Designing a minibinder against an Acinetobacter DUF6953 family protein

The target is a DUF6953 family protein from Acinetobacter, or possibly one domain of it: MIQALIARLTSHLAYYKLLNHEELIGILCIEYESAYVTINDQGNQVIDKKLLKAFKKITETTVVWDRAQRAWRLREEHDLVGSRMQ

The starting binder is: SELEVTKEYIEIYEDLLKGADKARKRIERKLRKARKDGSPAAKREIERLEGALEGVLEIMRKTERLLARKRALKAALEAQ

Here is the predicted structure of the unmutated complex.
Amino acid sequence: MIQALIARLTSHLAYYKLLNHEELIGILCIEYESAYVTINDQGNQVIDKKLLKAFKKITETTVVWDRAQRAWRLREEHDLVGSRMQ
Amino acid sequence: SELEVTKEYIEIYEDLLKGADKARKRIERKLRKARKDGSPAAKREIERLEGALEGVLEIMRKTERLLARKRALKAALEAQ
Repeated sequence: MIQALIARLTSHLAYYKLLNHEELIGILCIEYESAYVTINDQGNQVIDKKLLKAFKKITETTVVWDRAQRAWRLREEHDLVGSRMQ
Repeated sequence: SELEVTKEYIEIYEDLLKGADKARKRIERKLRKARKDGSPAAKREIERLEGALEGVLEIMRKTERLLARKRALKAALEAQ
């Protein structure tokens, strides 16, 4: 399941260019029957660590976190080499 | 296969329920502590924790329903 999910998230990034927390939760709730959606001690919906760890590992060289947009996006030529944070 | 996907969902929901139960217990411990404190800050903490507990219980109930549906589907697929 995780491999299919990461392919789906990458497809979202290819089409919409950004993937934020709310969009990721929405995909899981609507398309994956809330798989990997849980709640933290603050009462907020969060994504299970197992999924996030797998996503980060598989997309290490192809996806970056954009701090200004608070979202994942595809790595671009102008991005700093070797850094996931942009 | 549909059967293997169904088994994956069951494992995911079981793990989610274990994590949610741990979160519920942590919130309940914090509630007991805050209720003994009595300060104005503790009163705000109680309100926050009661909201969080309600959210955790709602997620647990939803996940339990999803799990029951997947277990029924698994049994039906195994009968084929």

Every structure and every change in binding described here is a computational prediction, unconfirmed by measurement.

Binding is evaluated for the binder substitutions Y9L, I12V and G55R, which together are predicted to hurt it badly. In the starting design, Y9 on the binder's first helix rests against target M1, Y32, E33 and A35, and I12 against target M1, A35 and Y36. G55, on the second helix, only grazes target I39. The variant has no reliable bound structure. Shrinking two neighboring side chains may loosen their fit, but no single substitution can be blamed.

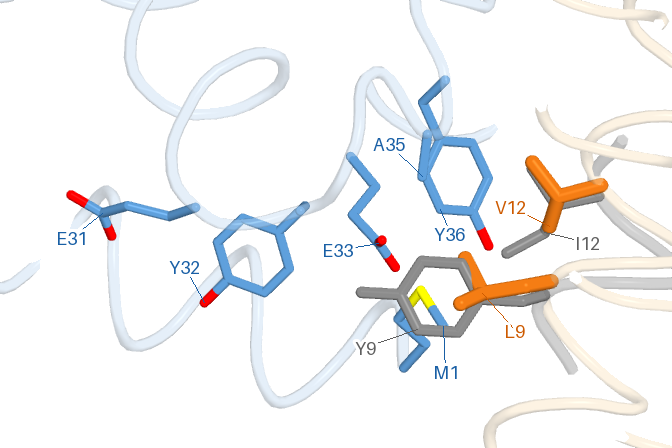
Y9L and I12V near target M1, Y32, E33, A35 and Y36, with old side chains gray, new ones orange and target residues blue. Dashes in these pictures mark polar contacts in a single prediction; the text goes by what most predictions agree on, which may be fewer bonds.

The I12Q, A23G, K70I variant is set against the running best, still the starting design, and its predicted binding is far inferior. It puts a polar amide where I12 made nonpolar contacts, places helix-weakening glycine near target D41, and removes the charge that pairs second-helix K70 with target E33. Any of these could matter, and no credible complex emerges to separate them.

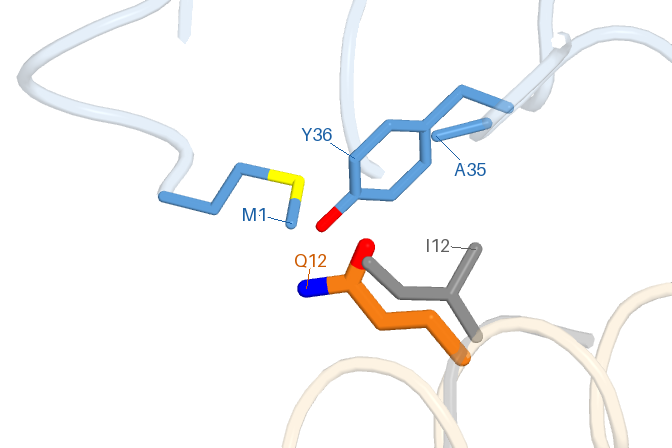
I12Q, overlaid on the earlier design's pose, beside target M1, A35 and Y36.

With the running best as the baseline, L16T, K30H and K70H sharply lower predicted affinity. Binder L16 lies along the target strand at Y36, V37 and T38, while K30 skims target D41. Threonine is shorter than leucine, and histidine, usually uncharged, is a poor replacement for lysine opposite target E33. The variant's placement is too uncertain to test either explanation.

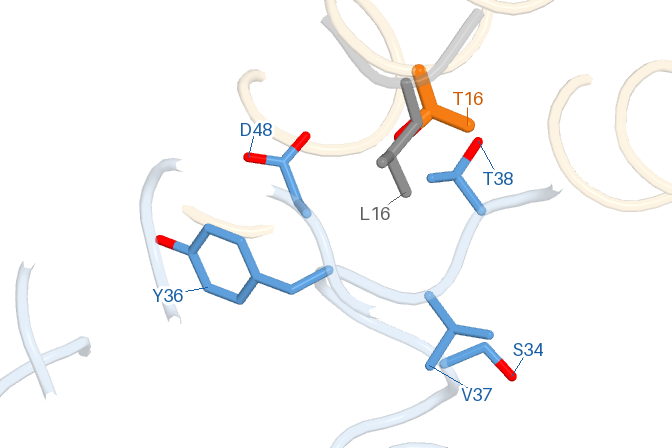
L16T, overlaid on the earlier design's pose, beside target Y36, V37, T38 and D48.

Binding is evaluated for I12V, L16N and G55R, which are predicted to help it greatly. Binder V12 keeps its hold on target A35 and Y36 but lets go of M1. Where leucine only packed, N16 hydrogen-bonds to the backbone of target V37 and, through its own backbone, to T38. R55 reaches the backbone of target Q42 and G43, and binder A23 settles against target N40 and D41. Exposed backbone offers partners for polar groups, which may explain the gain, though the credit is shared. Since I12V and G55R also appeared in the first variant, that loss probably involved Y9L or the absence of N16. This design becomes the running best.

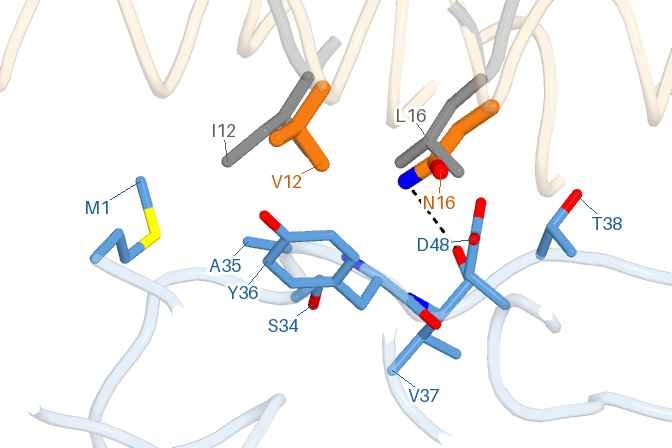
L16N and I12V beside target A35, Y36, V37, T38 and D48.

The I59Y variant is set against the running best, and its predicted binding is indistinguishable. On the second helix, I59 touches target I39 and Q45. Tyrosine instead covers target V37, T38 and I39 and hydrogen-bonds to the V37 backbone. However, binder N16 loses its bonds to target V37 and T38, so the gain may be canceled nearby. Isoleucine stays.

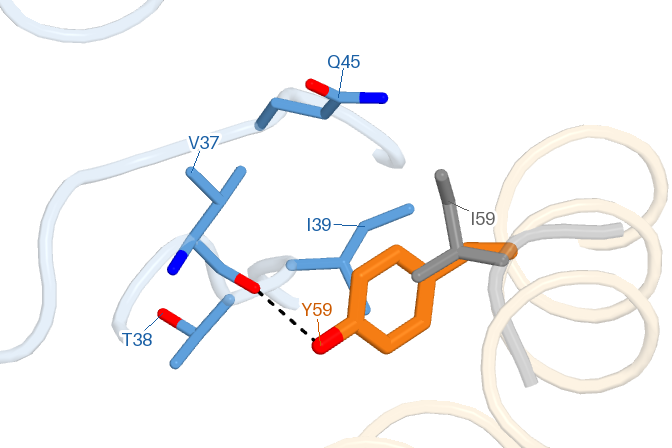
I59Y beside target V37, T38, I39 and Q45.

With the running best as the baseline, G19T raises predicted affinity. This first-helix glycine hardly reaches target T38 and I39, whereas threonine rests against T38. Binder N16 also shifts, exchanging its bond to target V37 for bonds to the Y36 backbone and D48. A modest side chain seems to fill a gap, and replacing glycine may steady the helix. T19 joins the running best.

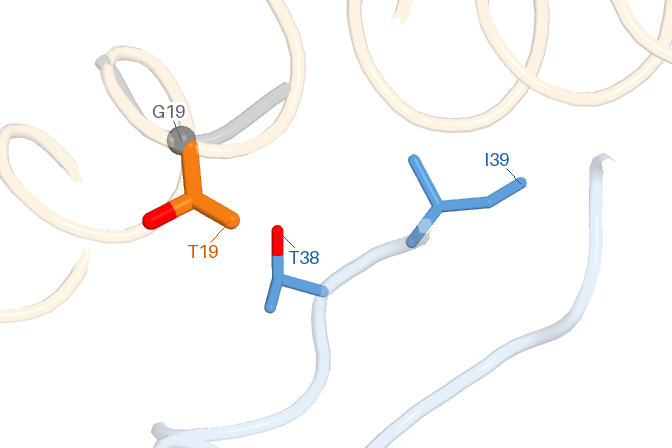
G19T beside target T38 and I39.

Binding is evaluated for A20L, which is predicted to hurt it severely. The first-helix alanine only brushes target T38 and I39. Leucine does pack against I39, but binder N16 loses its contacts with target Y36 and its backbone bond to T38. The extra bulk probably props the helix away from the strand, so a new contact can come at a net cost.

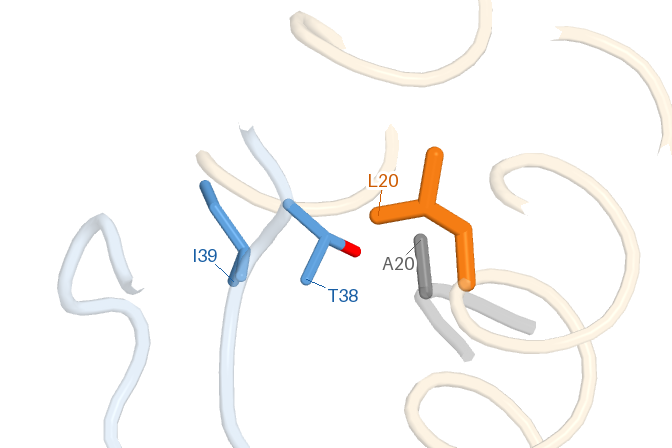
A20L beside target T38 and I39.

The A23P variant is set against the running best, and its predicted binding is inferior. Like alanine, proline touches target N40 and D41, but it lacks the backbone NH that a helix needs. A distorted first helix would fit the changes further along, where binder N16 stops packing against target Y36 and T38 and bonds to V37 in place of Y36.

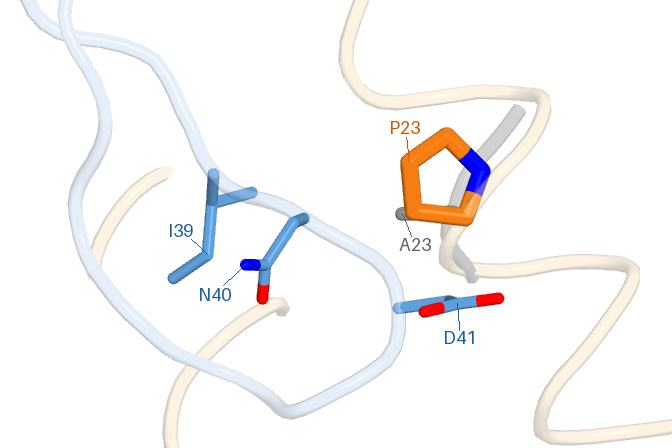
A23P beside target I39, N40 and D41.

With the running best as the baseline, N16W steeply lowers predicted affinity. The binder's asparagine hydrogen-bonds with target Y36, T38 and D48. Tryptophan yields no trustworthy complex, plausibly because its ring is too large for the space between helix and strand.

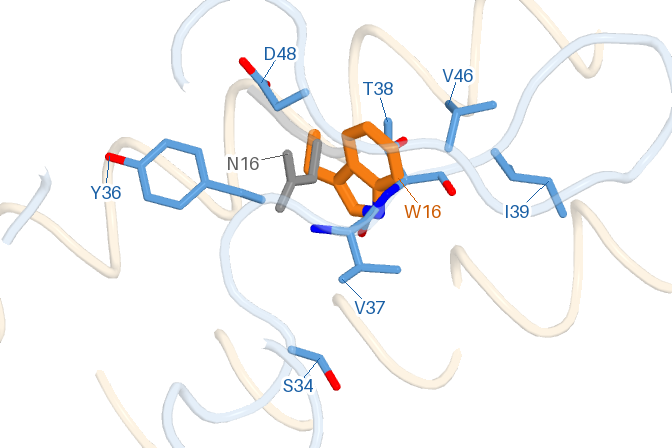
N16W, overlaid on the earlier design's pose, beside target Y36, V37, T38 and D48.

Binding is evaluated for N16S, which is predicted neither to help nor to hurt it. Serine keeps the backbone hydrogen bond to target T38 but gives up the contacts with Y36 and D48. Asparagine's side-chain bonds therefore look dispensable, and fitting the space may matter more. N16 is retained.

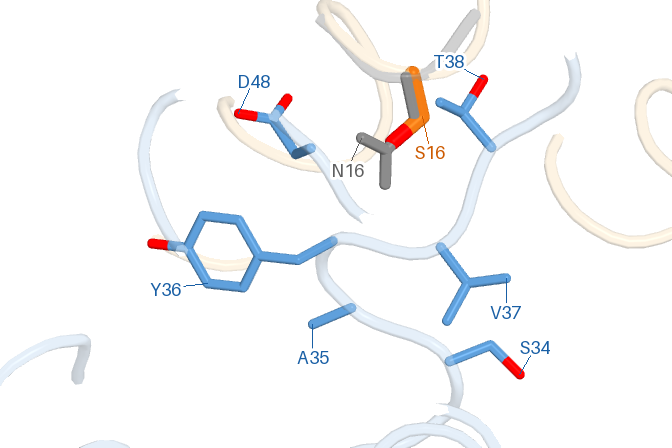
N16S beside target Y36, V37, T38 and D48.

The K62R variant is set against the running best, and its predicted binding is about equal. The second-helix lysine hydrogen-bonds to target S34, while arginine merely skims C29 and S34. That bond appears to contribute little, and lysine stays.

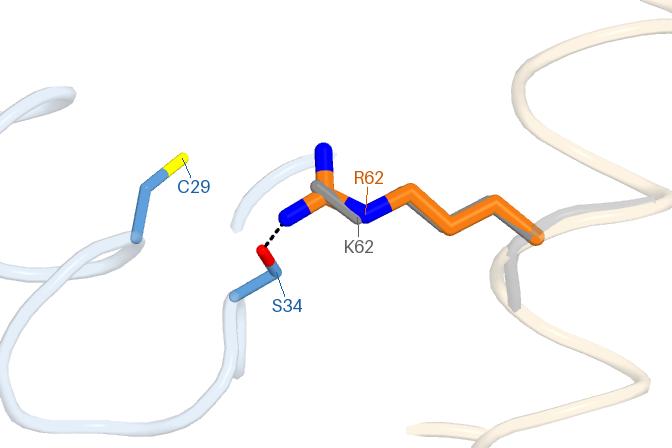
K62R beside target C29 and S34.

With the running best as the baseline, N16S, K62Y and K70A lower predicted affinity. Binder S16 again keeps only the backbone bond to target T38, and Y62 preserves a hydrogen bond to target S34. A70 loses the salt bridge to target E33, although binder R69 steps in. Because N16S was neutral alone, suspicion falls on the other two substitutions or on the combination.

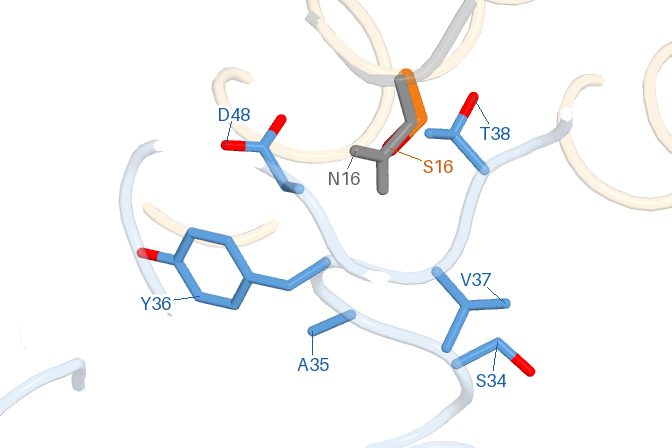
N16S, from the combined variant, beside target Y36, V37, T38 and D48.

Binding is evaluated for E8D, Y13F and A52G, which are predicted to hurt it. On the first helix, the shorter D8 still touches target M1 but no longer bonds to its backbone. F13 packs against target E33 and A35 but, lacking a hydroxyl, loses tyrosine's bond to the E33 backbone. Second-helix position 52 stays marginal near target Q42 and G43, while binder N16 shifts from target Y36 toward S34. The lost backbone bonds are a plausible cause, though none is tested alone.

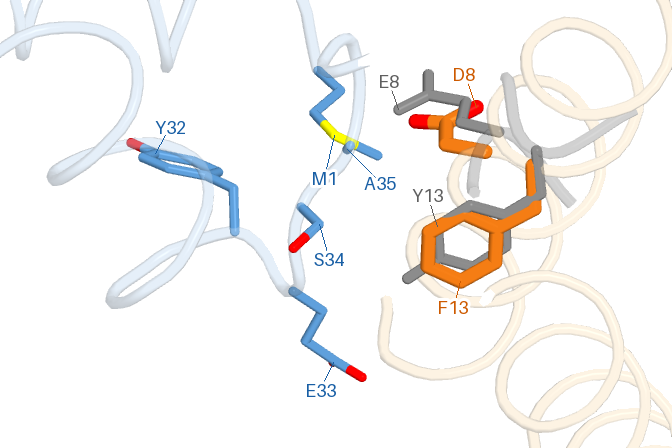
Y13F and E8D beside target M1, Y32, E33 and A35.

The N16L, A23Q, V56F variant is set against the running best, and its predicted binding is far inferior. Leucine removes the polar side chain facing target Y36 and D48. Glutamine adds bulk against target N40 and D41, as does phenylalanine where second-helix V56 meets target I39. No dependable pose results. The starting design accommodated L16, so crowding at the other positions may contribute.

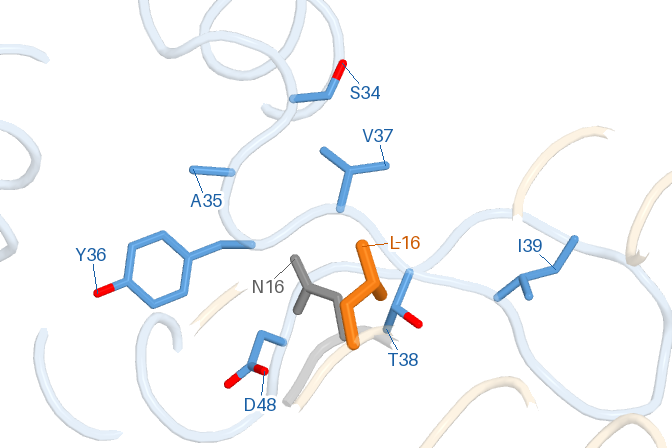
N16L, overlaid on the earlier design's pose, beside target Y36, V37, T38 and D48.

With the running best as the baseline, A23S leaves predicted affinity essentially unchanged. Serine keeps alanine's packing against target N40 and D41 and adds hydrogen bonds to the backbone of I39 and D41. These bring no evident gain, perhaps because they replace bonds to water. Alanine stays.

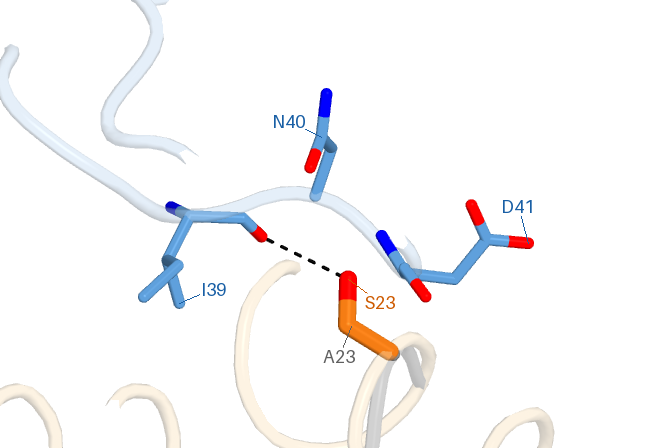
A23S beside target I39, N40 and D41.

Binding is evaluated for Y13M, A20M and A52S, which are predicted to hurt it greatly. Methionine removes the binder ring that rests on target A35 and the hydroxyl that reaches target E33, while S52 adds a polar group near target Q42. M20 enlarges a position where leucine was already costly, which suggests crowding, but the complex is too uncertain to confirm this.

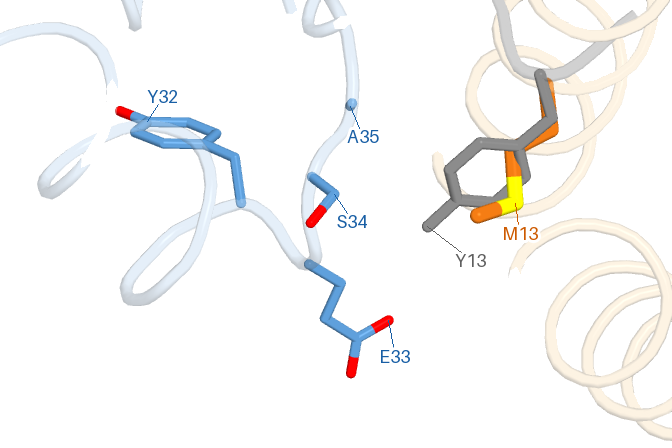
Y13M beside target Y32, E33, S34 and A35.

The best design overall carries I12V, L16N, G19T and G55R. It has a confidently modelled interface and is predicted to bind far better than the start: SELEVTKEYIEVYEDNLKTADKARKRIERKLRKARKDGSPAAKREIERLEGALERVLEIMRKTERLLARKRALKAALEAQ

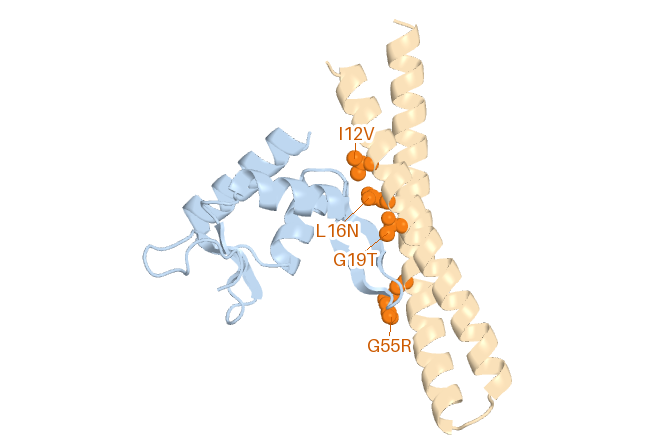
The whole final complex, with the target pale blue, the binder pale orange and the side chains that differ from the start as orange spheres.

The predictions favor a binder whose first helix lies close along target residues 35 to 41. At its center, they favor asparagine or serine at binder position 16, threonine at 19 against target T38, alanine at 20, and alanine or serine at 23. Toward one end, binder Y9, V12 and Y13 cover the surface around target A35, with E8 and Y13 bonding to target backbone. On the second helix, V56 and I59 supply nonpolar contact with target I39, and R55 reaches the backbone of the Q42–G43 turn.

Complementary charges surround this core, pairing binder D15 with target K50, binder K30 with target D41, and binder K70 with target E33, though none is tested in isolation. Position 59 tolerates tyrosine and position 62 arginine. The clearest things to avoid in these predictions are tryptophan at 16, added bulk at 20 and proline at 23. Variants that replace Y9, Y13 or K70 also fare poorly, but always alongside other substitutions.